User: The target is a putative anti-sigma factor antagonist from unclassified bacteria.

Target sequence: MELMIERDGARVNIKPEEEIHFDNYKEVEAAIVKEIEAGATEVSLDLSNVTTLYSMTLGMFNKIAAAISEKGGRFVLTNINSDIRKVMKATRLDKIITVR

Starting nanobody, numbered sequentially along the chain: QVQLVESGGGLVQAGGTLKLSCAASGSDFSAYAYAWYRQAPGKQRELVASIDIDGDIEYADSVKGRFTISKDNAENTLYLRMNSLKPEDTAVYYCKAARKIGRILYGYWGQGTQVTVSS

Reply: The structures and outcomes here are all computed rather than measured, so every statement about binding is a prediction drawn from a modelled interface.

User: What happens with Arg103Lys and Tyr106Asp together in the binder's CDR3?

Reply: This candidate is expected to be a much weaker binder than the starting design, which remains the template, the design being built on. Originally, Arg103 rests against target Met1 and Glu2 and makes a backbone hydrogen bond with Leu3, while Tyr106 lies on target Ile5. The candidate has no reliable pose, and either replacement could be responsible.

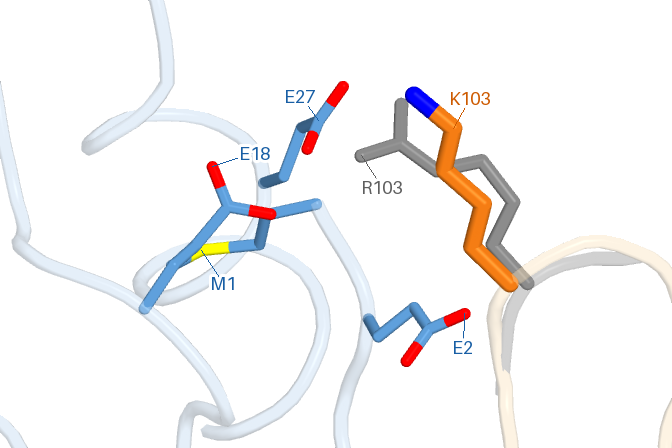
Arg103Lys beside target Met1, Glu2, Glu18 and Glu27, with the old side chain gray, the new one orange and target residues blue. Dashes in these pictures mark polar contacts in a single prediction; the discussion ignores those that don't recur across predictions.

User: What about Leu105Val, in the same loop?

Reply: Predicted binding is about the same, so the template stands. Both leucine and valine hydrogen-bond to target Leu3 and Ile5 backbone to backbone, an interaction that a shorter side chain can leave intact.

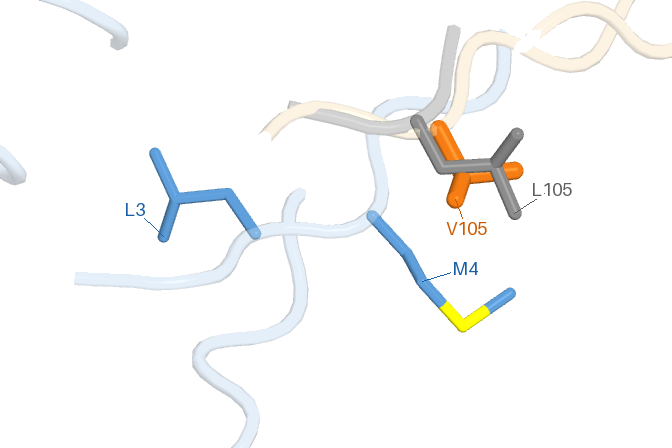
Leu105Val with target Leu3 and Met4.

User: And Lys100Arg, also in CDR3?

Reply: No real change in binding is expected, and lysine stays. Lys100 forms a salt bridge with target Glu2, whereas arginine only grazes it, suggesting that this bridge contributes little.

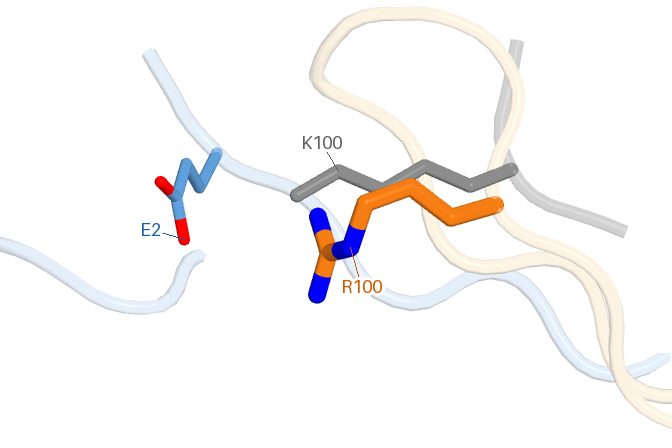
Lys100Arg near target Glu2.

User: How does Arg103Tyr fare alongside Tyr106Thr?

Reply: The pair is expected to make a far weaker binder and is dropped. Arg103's contacts with target Met1, Glu2 and Leu3, and Tyr106's with Ile5, give way to an uncertain pose. Losing the positive charge, the ring at 106, or both could explain it.

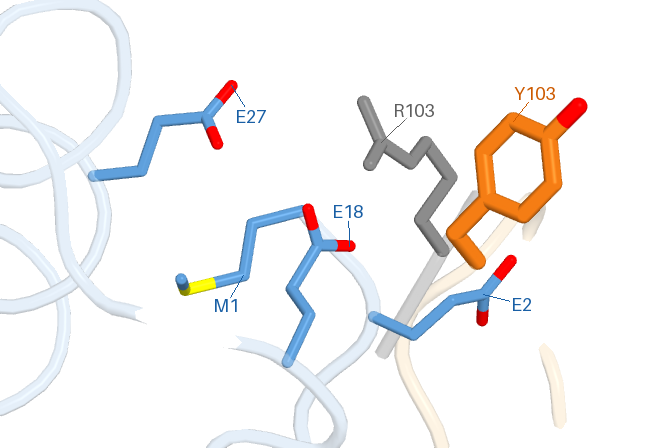
Arg103Tyr, laid onto the template's pose, with target Met1, Glu2, Glu18 and Glu27.

User: Suppose CDR3 takes Ile104Val and Gly107Ser.

Reply: That is expected to be a stronger binder, and it becomes the template. Val104 covers target Leu3 and Ile5 as isoleucine does, and Ser107 keeps glycine's backbone hydrogen bonds to Ile5 and Arg7. The binder's framework Trp109 also gains packing against target Glu6. Replacing flexible glycine may steady the loop, but neither replacement can be credited alone.

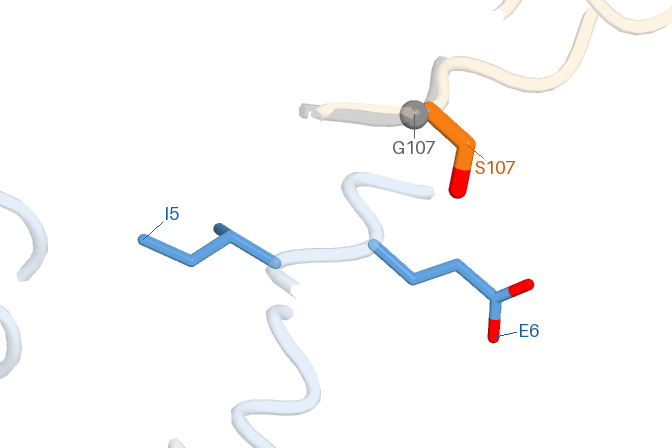
Gly107Ser next to target Ile5 and Glu6.

User: What does Lys100Tyr do?

Reply: It gives what is expected to be a weaker binder, so Lys100 remains. The salt bridge to target Glu2 disappears, and tyrosine finds no lasting contact. Since arginine is tolerated without the bridge, a positive charge near this acidic stretch may matter more than the exact pairing.

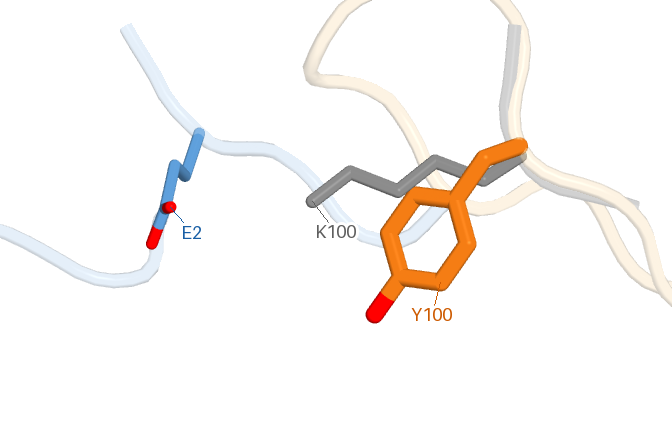
Lys100Tyr near target Glu2.

User: And Arg103Val by itself?

Reply: A much weaker binder is expected, and the template is unchanged. Here Arg103 forms a salt bridge with Glu27, on a target helix, besides contacting Met1, Glu2 and Leu3. With valine, the model cannot place the nanobody reliably. A short, nonpolar side chain probably lacks the reach and polarity this site needs.

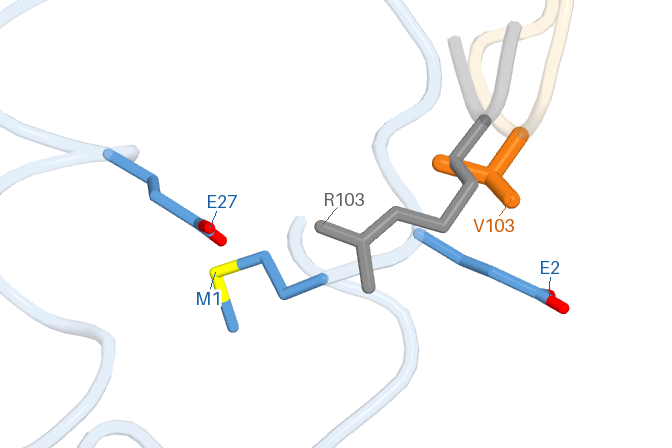
Arg103Val with target Met1, Glu2 and Glu27.

User: What if Leu105Thr and Ser107Thr go in together?

Reply: The candidate is expected to be a weaker binder and is set aside. Both positions keep their backbone hydrogen bonds, and Thr107 adds contact with target Glu6, but Thr105 loses the packing on target Met4 that leucine has in this template. That lost hydrophobic contact is a plausible cause, though the pair leaves it unproven.

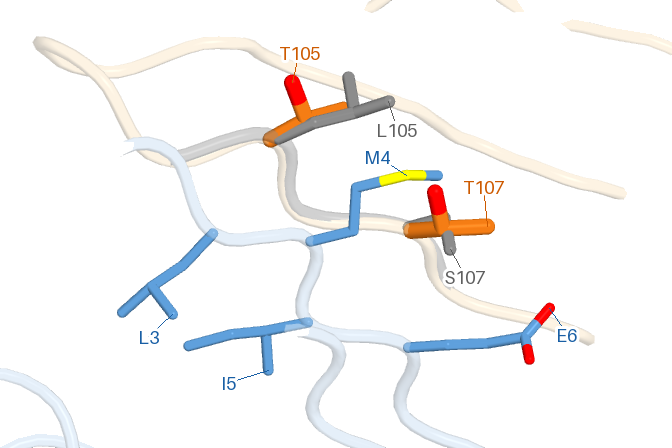
Leu105Thr and Ser107Thr along target Leu3, Met4, Ile5 and Glu6.

User: How about Tyr106Leu with Ser107Asn?

Reply: Expect a far weaker binder, which is not carried forward. In the template, Tyr106 lies against target Ile5 and Arg7, and Ser107 bonds to their backbone. No dependable pose emerges for the candidate, so the contacts cannot tell us which replacement does the harm.

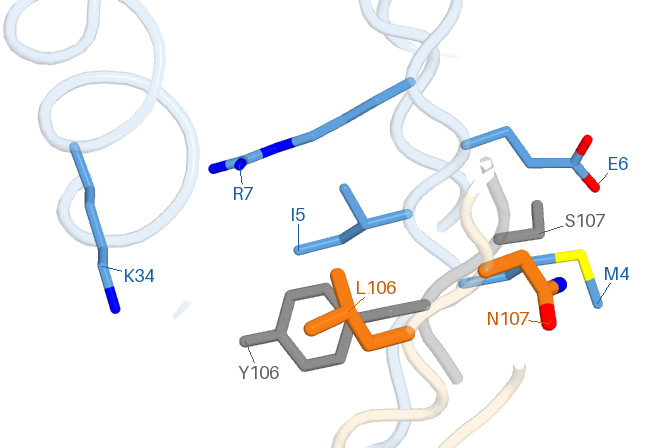
Tyr106Leu and Ser107Asn with target Met4, Ile5, Glu6, Arg7 and Lys34.

User: And Ser107His with its CDR3 neighbour Tyr108Phe?

Reply: Together they are expected to yield a weaker binder, so neither is kept. His107 retains the backbone bonds and adds packing on target Met4 and Glu6. Phe108 still leans on target Arg7 but loses tyrosine's hydrogen bond to it. The cost could come from the missing hydroxyl or from an awkward fit of histidine's ring.

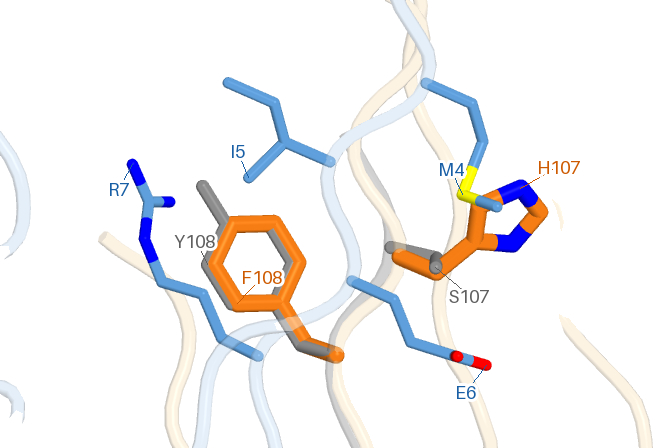
Ser107His and Tyr108Phe beside target Met4, Ile5, Glu6 and Arg7.

User: What is the prediction for Ser107Met?

Reply: This one is expected to be a stronger binder and takes over as the template. Methionine preserves serine's backbone bonds to target Ile5 and Arg7 while reaching across Met4 and Glu6. Its flexible, nonpolar chain probably fits their exposed carbons well enough to outweigh two losses at target Arg7: Tyr106's packing and Tyr108's hydrogen bond.

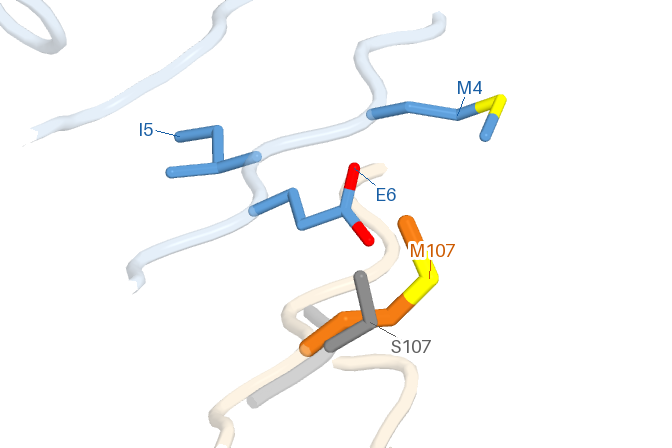
Ser107Met with target Met4, Ile5 and Glu6.

User: Does Arg103Gln change anything?

Reply: It is expected to be a weaker binder, and arginine stays. Glutamine keeps the contacts with target Met1, Glu2 and Leu3, and even adds a hydrogen bond to Met1's backbone. A long polar chain seems sufficient to hold the pose, but it lacks arginine's likely attraction to nearby target Glu2 and Glu27.

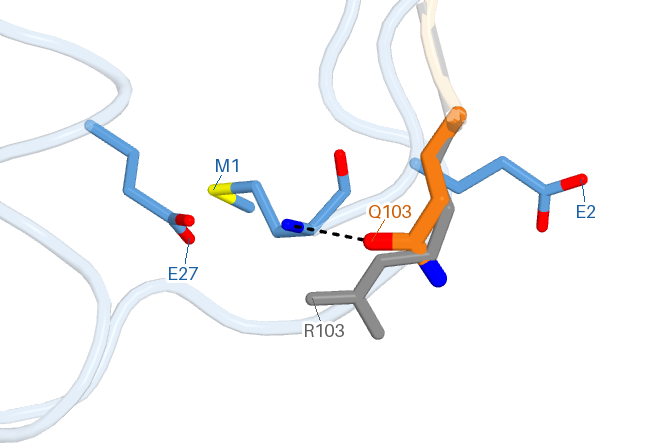
Arg103Gln with target Met1, Glu2 and Glu27.

User: What about Asp28Pro, over in CDR1?

Reply: Binding is expected to be essentially unchanged, and the template keeps Asp28. Neither aspartate nor proline makes a persistent contact with the target, which likely explains the indifference.

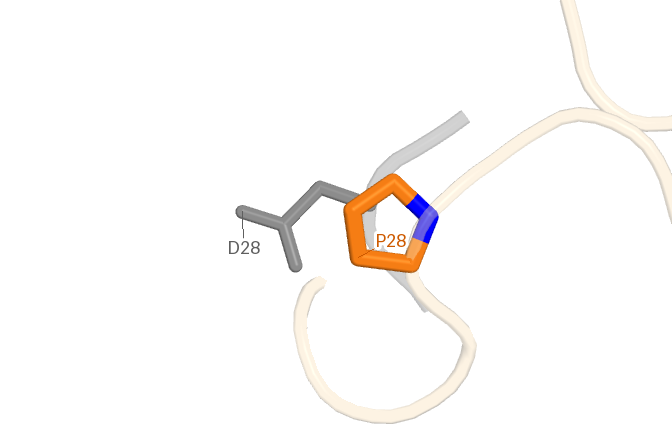
Asp28Pro, with no target residue close enough to be drawn.

User: And Met107Ala?

Reply: The expectation is a weaker binder, so methionine is retained. Alanine keeps the backbone bonds and touches target Glu6 but no longer reaches Met4. Tyr106's packing and Tyr108's hydrogen bond with target Arg7 both return without making up the difference, which supports the value of covering Met4.

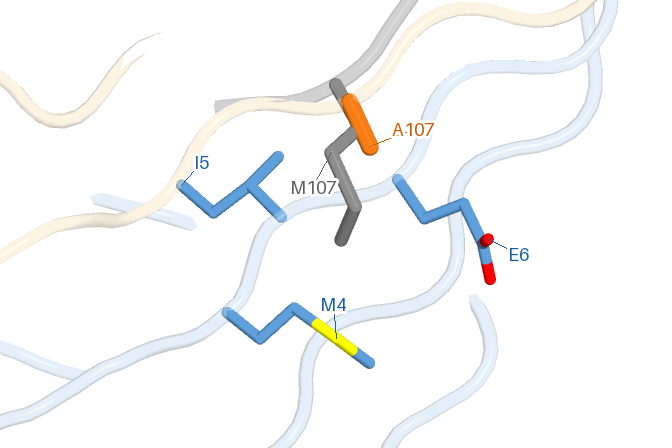
Met107Ala with target Met4, Ile5 and Glu6.

User: How does Tyr106Asp do on its own?

Reply: It is expected to be a weaker binder and is not adopted. Aspartate trades tyrosine's packing on target Ile5 for a salt bridge with Arg7. Elsewhere, Lys100 bridges to target Glu2 and Tyr108 hydrogen-bonds to Arg7. These polar gains apparently cannot replace a ring shielding hydrophobic Ile5.

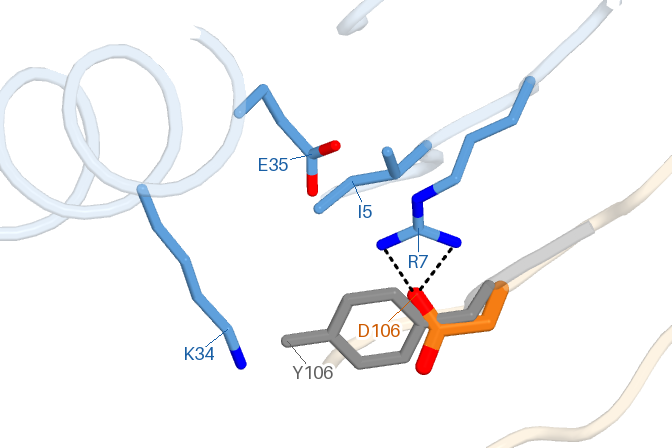
Tyr106Asp among target Ile5, Arg7, Lys34 and Glu35.

User: And the opposite charge, Tyr106Lys?

Reply: That candidate is expected to be a much weaker binder, leaving Tyr106 in place. The ring's contact with target Ile5 is removed, and no trustworthy pose remains. Lysine may add repulsion from target Arg7 and Lys34 to the lost packing, which would explain why it fares worse than aspartate.

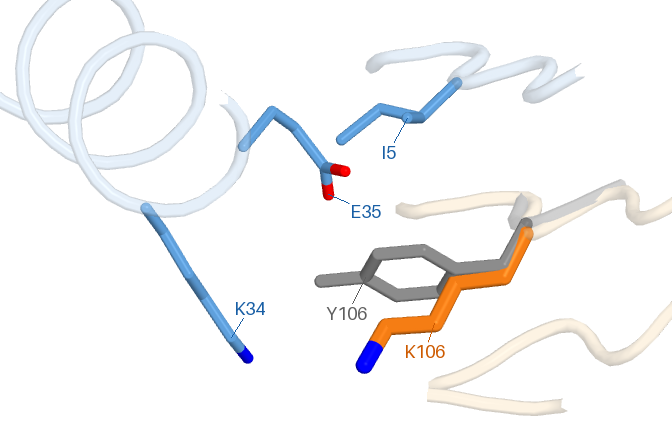
Tyr106Lys, laid onto the template's pose, with target Ile5, Lys34 and Glu35.

User: What comes of Tyr108Glu?

Reply: A stronger binder is expected, and it becomes the new template. Glutamate rests against target Arg7 as tyrosine does and adds a salt bridge, so it seems to gain charge pairing without sacrificing packing. The binder's Gln1 also settles against Arg7, and its Lys96 bridges to target Glu6.

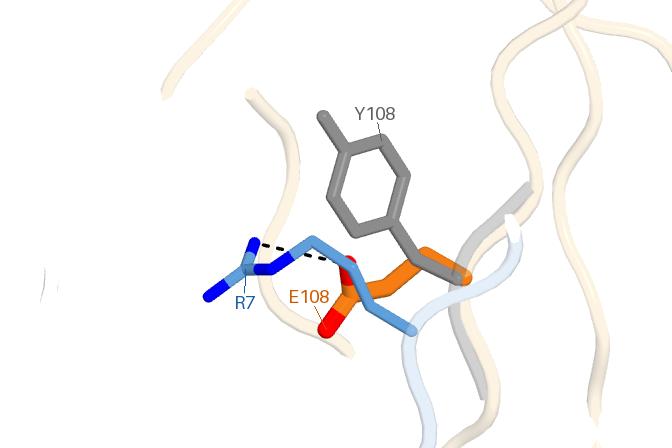
Tyr108Glu with target Arg7.

User: What about Lys100Arg combined with Glu108Tyr?

Reply: The combination is expected to be a weaker binder, and the template holds. Tyr108 still touches target Arg7, but the salt bridge goes, along with Gln1's packing on Arg7 and Lys96's bridge to Glu6. Arg100 loses lysine's faint contact with target Glu2. Because Lys100Arg alone makes little difference on the starting design, removing Glu108 is the likelier cause.

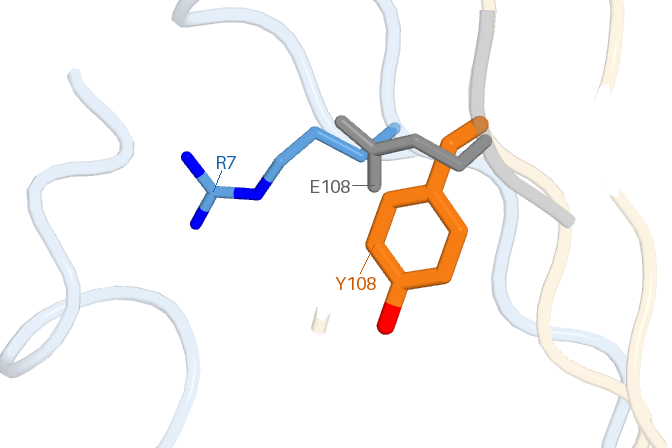
Glu108Tyr with target Arg7.

User: Which design comes out best, and what does this target want from a binder?

Reply: The best carries Ile104Val, Gly107Met and Tyr108Glu. Its interface is modelled with confidence, and it is expected to be a far stronger binder than the starting design.

Final sequence: QVQLVESGGGLVQAGGTLKLSCAASGSDFSAYAYAWYRQAPGKQRELVASIDIDGDIEYADSVKGRFTISKDNAENTLYLRMNSLKPEDTAVYYCKAARKIGRVLYMEWGQGTQVTVSS

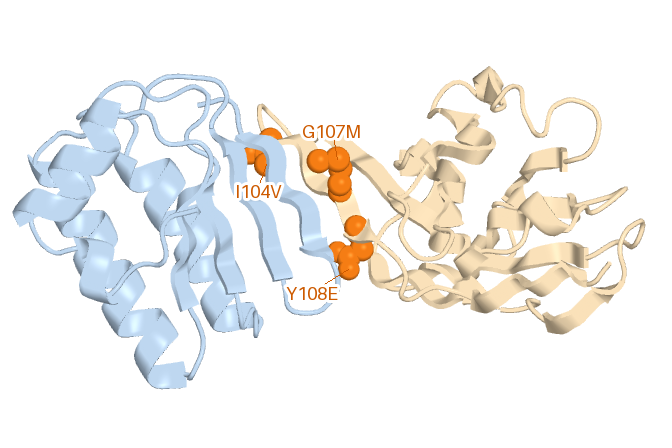
The whole final complex, with the target pale blue, the binder pale orange and the side chains that differ from the start as orange spheres.

The predictions favor a CDR3 that pairs with the target's N-terminal strand, with backbone hydrogen bonds from binder positions 103, 105, 107 and 109 to target Leu3, Ile5 and Arg7.

Along that strand, they favor nonpolar cover: Val104 over target Leu3 and Ile5, Leu105 on Met4, the ring of Tyr106 on Ile5, and a long, flexible Met107 across Met4 and Glu6. Around it, they favor complementary charges: Arg103 reaching target Glu27, Glu108 paired with Arg7, and lysine or arginine at 100 near Glu2. The binder's Gln1, Arg45 and Lys96 also engage target Arg7, Asp8 and Glu6, respectively, though no candidate tests them.

The predictions argue against an uncharged residue at 103, especially a short one, against tyrosine at 100, and against shrinking Met107. They also disfavor swapping Tyr106 for a charged residue: a new salt bridge appears to help where packing survives, as at 108, but not where it comes at the cost of covering target Ile5.